**Scientist:** What surface does this nanobody cover on its target, a zeta toxin domain-containing protein?

The target sequence is: MPKCWIIAGPNGAGKTTFALEYLANVVGCTHFINADLIAAGLSPLAPEQELITAGKLLLKEVENCIHKKKDFAVETTLAGKNYLKLIKRLKAQNWDVDLIYLALPSVELSKERVTERVKHGGHNIPVTALERRFGKSLKNLFEEYSKRVDNCVCFINHLNSPEIVFEKNIAGMIVANQYYYDLLKKKADK

The starting binder is: QVQLVESGGGSVQAGGSLRLSCAASGKSLYNYSVGWFRQAPGKEREGVAALEGFTGATYYADSVKGRFTVSLDNAKNTVYLQMNSLKPEDTALYYCAATSKLSLRLLLPELYDYWGQGTQVTVSA

Backbone model:
């Protein structure tokens, strides 16, 4: 059964680092597709100007993987609903779709981590985009995406070691950390 | 891809201790979830202990909680099961297993992709 991973969460949550550690080293998946990185590759000084083109290139590569039945992963903030159609299509074609969500307890921590990354030469994200995406991403996780994927695992990644908050699949939901589950649900309502 | 070889089984009297080892080759177990399973004659294979690869969280069957400890030594690429206060009911063939799947349900054998051949533990009254 061909497999798709959605690696999701706010900016600064460690999505790219997690994907490299997990996808390449554990599952051996090298087809990792990130529209923000495509946009930055097209226009390093103004990547927001290339978001439409990057989105088209992402879809083209996704189509190639689907046609060849080749495992792939996408990285996203989950702030939009644009992957809902993809999930429906993949499941209709007998793909297994996993969602791995790396959460942060606050938008303030997201801002801190992006600021630190920029000091070390990393990619910058405007503060208004960080604020807009944070709550919307969590709302989409709880209300839409976690209900439609085959497996959903949510981590909280604000300490030296990540911790699983919940897991959801066809067997049901297990909440491993009720405090963070409730905190993230509250942030999603905002 | 991952090959697992158990060792350290044997016979011990009730109340004794054993330490099982599971050496992995082919790939590092870094960030894999790992587990110990056991099967007594005429019974189904059951989860005993597991370690989640990204968080380091451990899980134990109720029947062994407080007596058994699972650990991973990344430098030696080896999983351990320390078994203390052994009972005759712990007599079984013990298997080491590994999975690339991210899950809280790590005592379920169907989650696991890689299995060892097993090592026998016998606990006499």
């Amino acid at each position: 059964m061909p497999k798709c991973w959605i690696i999701a969460g706010p900016n600064g949550a460690g999505k790219t680092t997690f994907a490299l550690e997990y996808l390449a080293n554990v599952v051996g998946c090298t087809h990792f597709i990130n529209a923000d990185l495509i946009a930055a590759g097209l226009s390093p000084l103004a990547p927001e100007q290339e978001l439409i083109t990057a989105g088209k290139l992402l879809l083209k590569e996704v189509e190639n993987c689907i046609h060849k039945k080749k495992d792939f992963a996408v990285e996203t903030t989950l702030a939009g609903k644009n992957y809902l159609k993809l999930i429906k299509r993949l499941k209709a074609q007998n793909w297994d779709v996993d969602l791995i969500y790396l959460a942060l307890p606050s938008v303030e921590l997201s801002k801190e981590r992006v600021t630190e990354r920029v000091k070390h030469g990393g990619h910058n994200i405007p503060v208004t985009a960080l604020e807009r995406r944070f709550g919307k991403s969590l709302k989409n996780l709880f209300e839409e995406y976690s209900k439609r994927v085959d497996n959903c695992v949510c981590f909280i990644n604000h300490l030296n070691s990540p911790e699983i908050v919940f897991e959801k699949n066809i067997a049901g939901m297990i909440v491993a950390n009720q405090y963070y589950y409730d905190l993230l649900k509250k942030k999603a309502d905002k | 891809q991952v090959q697992l070889v158990e060792s350290g089984g044997g016979s011990v009297q009730a109340g004794g201790s054993l330490r099982l080892s599971c050496a992995a080759s082919g790939k590092s177990l870094y960030n894999y979830s790992v587990g110990w399973f056991r099967q007594a004659p005429g019974k189904e294979r059951e989860g005993v202990a597991a370690l989640e690869g990204f968080t380091g969280a451990t899980y134990y069957a109720d029947s062994v909680k407080g007596r058994f400890t699972v650990s991973l030594d990344n430098a030696k690429n080896t999983v351990y099961l320390q078994m203390n206060s052994l009972k005759p009911e712990d007599t079984a063939l013990y298997y080491c297993a590994a999975t690339s799947k991210l899950s809280l349900r790590l005592l379920l054998p169907e989650l696991y992709d890689y299995w060892g051949q097993g090592t026998q533990v016998t606990v006499s009254a």

**Colleague:** It covers a largely hydrophobic patch of helix and strands, with some acidic residues. The structures and binding outcomes here are computed predictions, not measurements. Numbering runs sequentially along each chain, without an antibody scheme.

**Scientist:** The first step gives the binder leucine in place of Tyr30 in CDR1 and glycine in place of Ser103 in CDR3. What happens?

**Colleague:** Predicted affinity is much lower. Tyr30 only grazes target Val26, while Ser103 hydrogen-bonds to target Glu167. Glycine lacks that hydroxyl and may loosen the loop, but the variant cannot be placed reliably, and either substitution could be responsible.

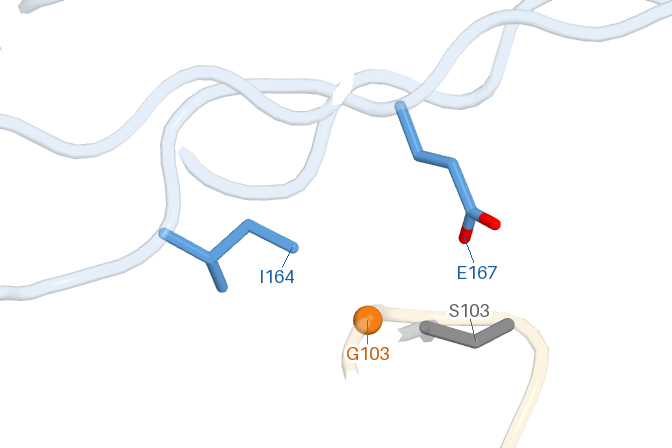
Glycine (orange) in place of binder Ser103 (gray), with target Ile164 and Glu167 in blue. Dashes in these pictures mark polar contacts in a single prediction; the text follows the consensus of the predictions, so the two can differ.

**Scientist:** What about leucine in place of Asn31, in CDR1?

**Colleague:** Predicted affinity is essentially unchanged, so the starting design remains the current lead. Leucine rests against target Glu21 and Val26, which asparagine only brushes, but the extra contact brings no clear benefit.

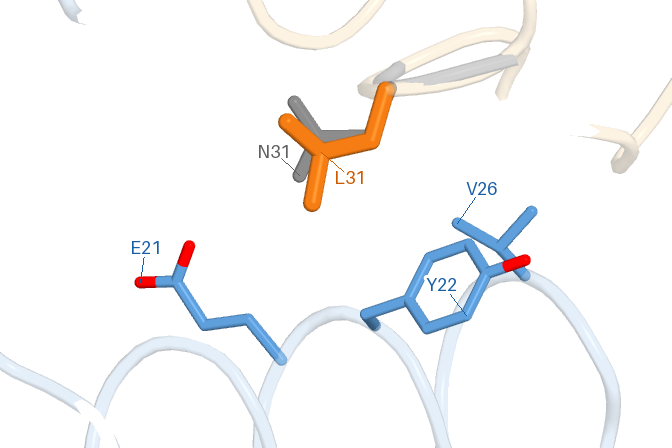
Leucine in place of Asn31, with target Glu21, Tyr22 and Val26.

**Scientist:** And tyrosine in place of Asn31, with isoleucine in place of Ser100 in CDR3?

**Colleague:** That gives far lower predicted affinity. Tyrosine lies against target Glu21, Asn25 and Val26. Isoleucine keeps serine's backbone hydrogen bond to target Tyr22 and adds contact with target Val26. These gains leave the loss unexplained.

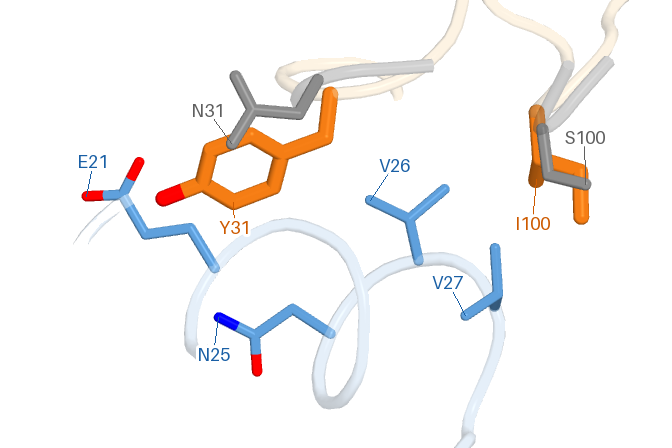
Isoleucine in place of Ser100 and tyrosine in place of Asn31, with target Glu21, Asn25 and Val26.

**Scientist:** Suppose we combine phenylalanine in place of Tyr32, asparagine in place of Ser100, arginine in place of Leu104 and asparagine in place of Arg105?

**Colleague:** Predicted affinity is sharply lower, and the binding geometry is uncertain. In the current lead's CDR3, Leu104 nestles against target Ile164, Ile174 and Ala176, and Arg105 forms a salt bridge with target Glu167. Disturbing both could be costly, though no substitution is isolated.

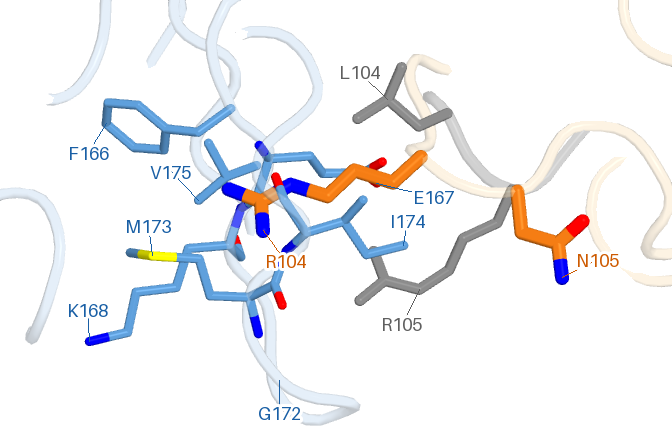
Arginine in place of Leu104 and asparagine in place of Arg105, overlaid on the earlier pose, with target Glu167 and Ile174.

**Scientist:** How about aspartate in place of both Asn31 and Ser100?

**Colleague:** The pair has much lower predicted affinity, with no dependable arrangement on the target. Asn31 sits near target Glu21, so charge repulsion is possible, as is a penalty for burying charge at binder position 100.

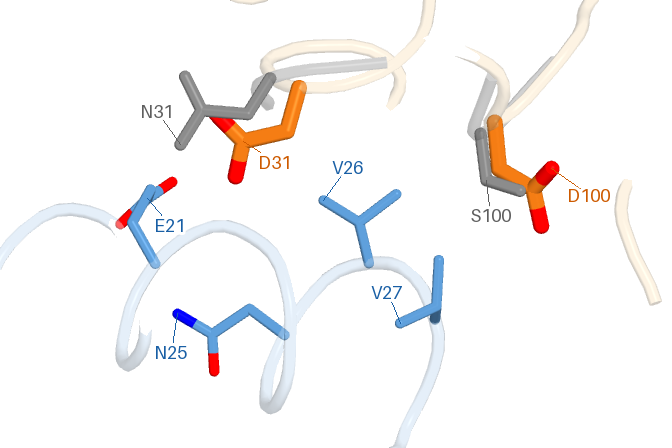
Aspartate in place of Ser100 and Asn31, with target Glu21, Asn25 and Val26.

**Scientist:** What does phenylalanine in place of Leu102 do in CDR3?

**Colleague:** It lowers predicted affinity. The ring keeps leucine's contacts with target Phe18, Tyr22, Ile100 and Phe155 and adds target Val153. However, binder Arg105 loses its hydrogen bond to the backbone of target Gly172, which may offset the added packing.

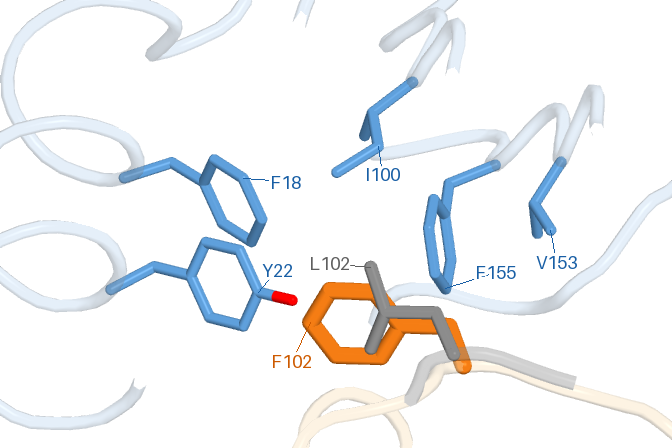
Phenylalanine in place of binder Leu102, with target Phe18, Tyr22, Val153 and Phe155.

**Scientist:** And phenylalanine in place of Tyr32 alone, in CDR1?

**Colleague:** Predicted affinity is higher, making this the current lead. The ring still lies against target Val26, although the hydrogen bond to that residue's backbone disappears. Hydrophobic contact seems to matter more here than the hydroxyl.

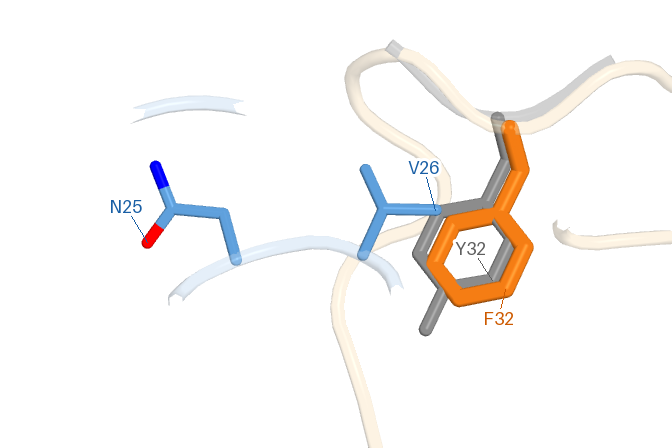
Phenylalanine in place of Tyr32, with target Asn25 and Val26.

**Scientist:** What follows from alanine in place of Thr55, in CDR2?

**Colleague:** Far lower predicted affinity. Threonine touches target Phe155, Pro162 and Glu163, whereas alanine touches target Glu163 and Ile164. Losing contact with the aromatic ring and proline may be the cost in this design.

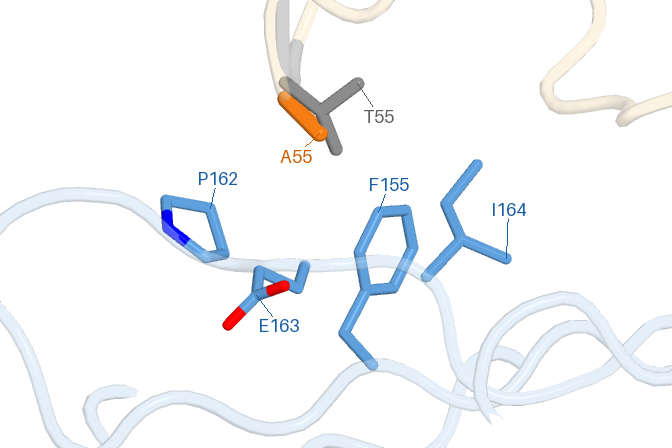
Alanine in place of Thr55, with target Phe155, Pro162, Glu163 and Ile164.

**Scientist:** How does asparagine in place of Arg105 fare by itself?

**Colleague:** Predicted affinity comes out much lower. Arginine pairs with target Glu167, hydrogen-bonds to target Gly172 and leans on target Ile174. Asparagine, short and neutral, only skims that surface, suggesting that reach or charge matters.

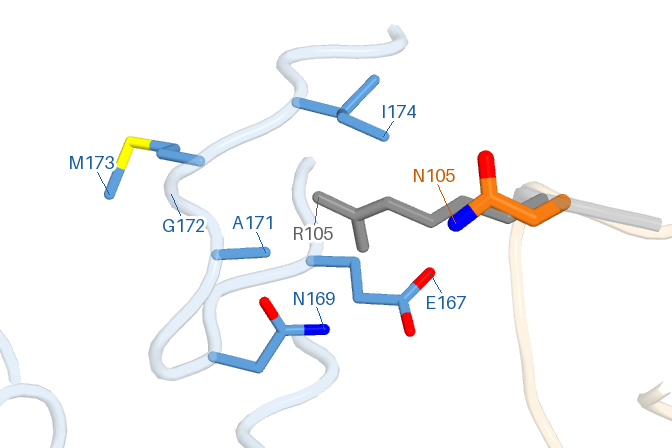
Asparagine in place of Arg105, with target Glu167, Gly172 and Ile174.

**Scientist:** Next come leucine in place of Phe54, isoleucine in place of Thr55, valine in place of Ser103 and methionine in place of Leu104. The result?

**Colleague:** Together they leave predicted affinity far lower, and no trustworthy complex emerges. They remove the ring touching target Phe18 and Pro162 and the hydroxyl bonded to target Glu167, and reshape two neighbouring side chains. Their effects cannot be separated.

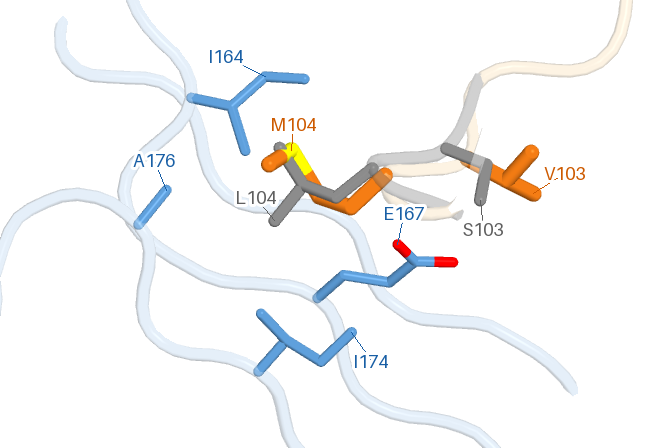
Methionine in place of Leu104 and valine in place of Ser103, overlaid on the earlier pose, with target Ile164, Glu167 and Ile174.

**Scientist:** What about aspartate in place of Phe32?

**Colleague:** Predicted affinity is lower. Aspartate hardly reaches target Val26, and a small charged group probably suits that nonpolar side chain poorly. Binder Leu104 gains contact with target Phe166, apparently without compensating.

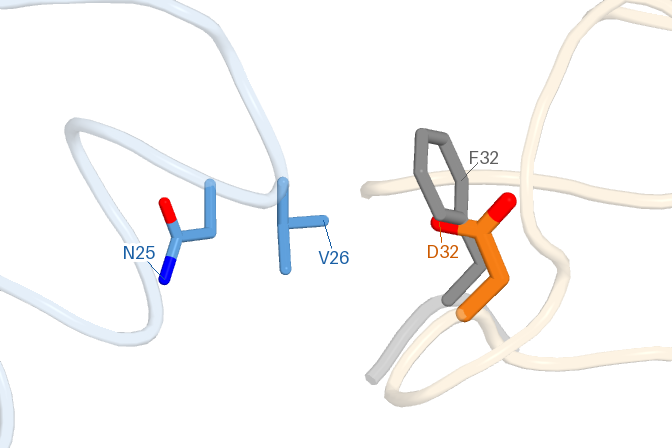
Aspartate in place of Phe32, with target Asn25 and Val26.

**Scientist:** And tryptophan in place of Arg105?

**Colleague:** This step has much lower predicted affinity. Tryptophan spreads over target Glu167, Ala171, Gly172 and Ile174, but makes neither arginine's salt bridge nor its hydrogen bond. Bulk alone seems unable to replace a flexible, positive side chain.

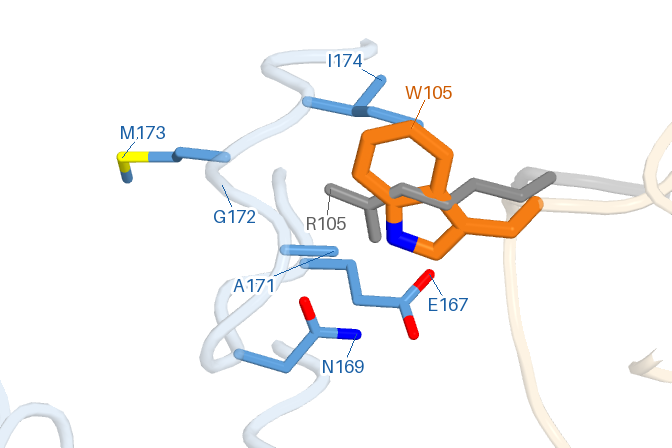
Tryptophan in place of Arg105, with target Glu167, Ala171, Gly172 and Ile174.

**Scientist:** What happens with lysine in place of Tyr30 and arginine in place of Asn31?

**Colleague:** The pair gives higher predicted affinity and joins Phe32 in the current lead. Lysine, like tyrosine, only grazes target Glu21 and Val26, but arginine settles against that glutamate and forms a salt bridge. Complementary charge plausibly helps, though neither substitution is tested alone.

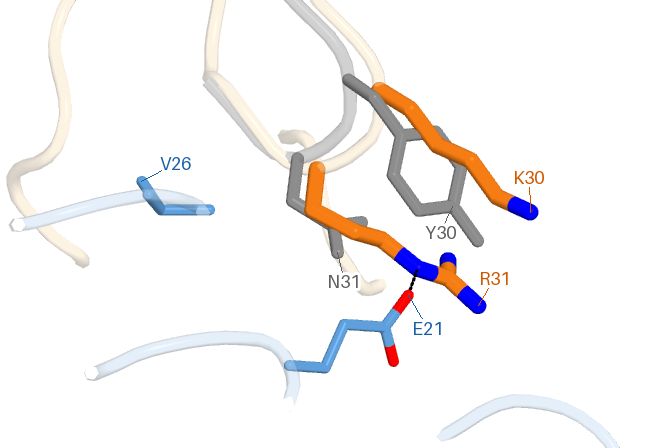
Arginine in place of Asn31 and lysine in place of Tyr30, with target Glu21 and Val26.

**Scientist:** What about leucine in place of Arg31, alanine in place of Thr55, methionine in place of Tyr59 and tyrosine in place of Leu102?

**Colleague:** Predicted affinity is higher, and all four enter the current lead. Leu31 lies against target Glu21 and Tyr22, while binder Lys30 takes over the salt bridge and binder Ser28 gains a backbone hydrogen bond to target Asn25. Tyr102 keeps leucine's contacts and adds target Val153. Ala55 loses target Pro162 and Ile164 but, this time, keeps target Phe155. Position 59, in CDR2, has no stable contact before or after, and binder Phe54, Ser100 and Leu104 shed some packing.

No single substitution earns the credit. Since alanine at 55 is harmful alone in an earlier design, context may matter, or the others may outweigh it.

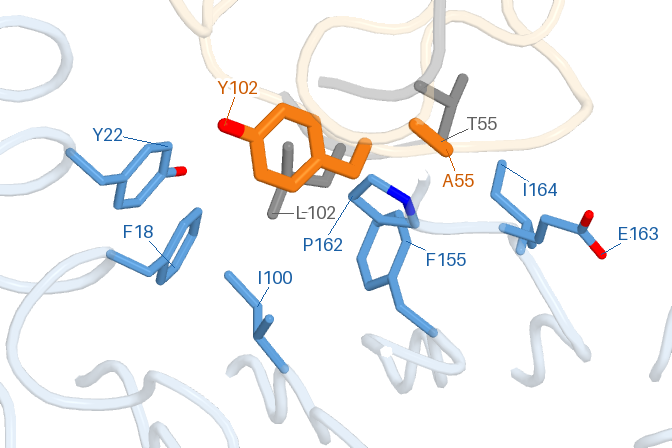
Tyrosine in place of binder Leu102 and alanine in place of Thr55, with target Phe18, Tyr22, Phe155 and Glu163.

**Scientist:** And asparagine in place of Arg105 in this background?

**Colleague:** Again, predicted affinity is far lower. Here arginine's only steady contact is with target Ile174, and asparagine has none, so the earlier salt bridge is probably not the whole explanation. Binder Lys27 also loses a hydrogen bond to target Asn25, and binder Lys30 its packing against target Glu21.

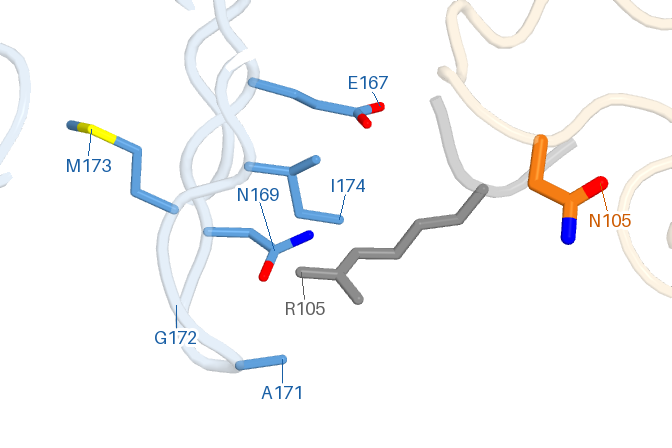
Asparagine in place of Arg105, with target Glu167, Asn169 and Ile174.

**Scientist:** Which design is best overall?

**Colleague:** The one carrying Lys30, Leu31, Phe32, Ala55, Met59 and Tyr102. Its predicted affinity is much higher than the starting design's, and its interface is modelled with confidence.

Its sequence is: QVQLVESGGGSVQAGGSLRLSCAASGKSLKLFSVGWFRQAPGKEREGVAALEGFAGATMYADSVKGRFTVSLDNAKNTVYLQMNSLKPEDTALYYCAATSKYSLRLLLPELYDYWGQGTQVTVSA

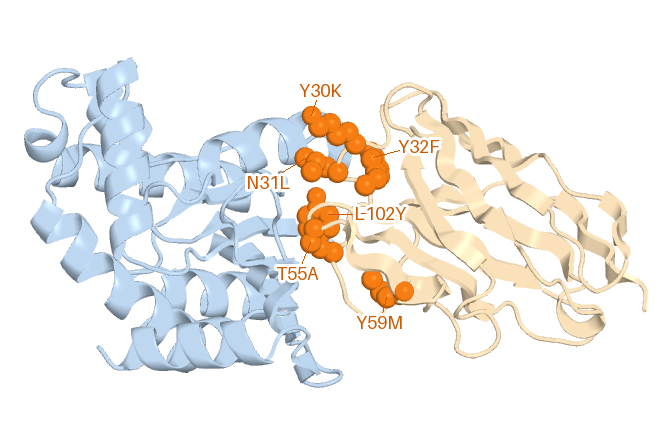
The final complex, with the target pale blue, the binder pale orange and the substituted side chains as orange spheres.

**Scientist:** So what does this target want from a binder?

**Colleague:** The predictions favor a hydrophobic centre, with binder Phe54 and Tyr102 against target Phe18 and Phe155, and binder Leu104 against target Ile164 and Ile174. Tyr102 is supported only in combination, as phenylalanine alone there fares worse than leucine.

Along the helix, they favor phenylalanine at binder position 32 against target Val26, and positive charge at 30 or 31 near target Glu21. On the strands, they favor keeping binder Arg105 and, less directly, the hydrogen bond from binder Ser103 to target Glu167.

In the binder, they disfavor aspartate at 32, asparagine or tryptophan at 105, and alanine at 55 on its own. Every combination altering positions 54, 100, 103 or 104 also has much lower predicted affinity, so those deserve caution, although none is tested singly.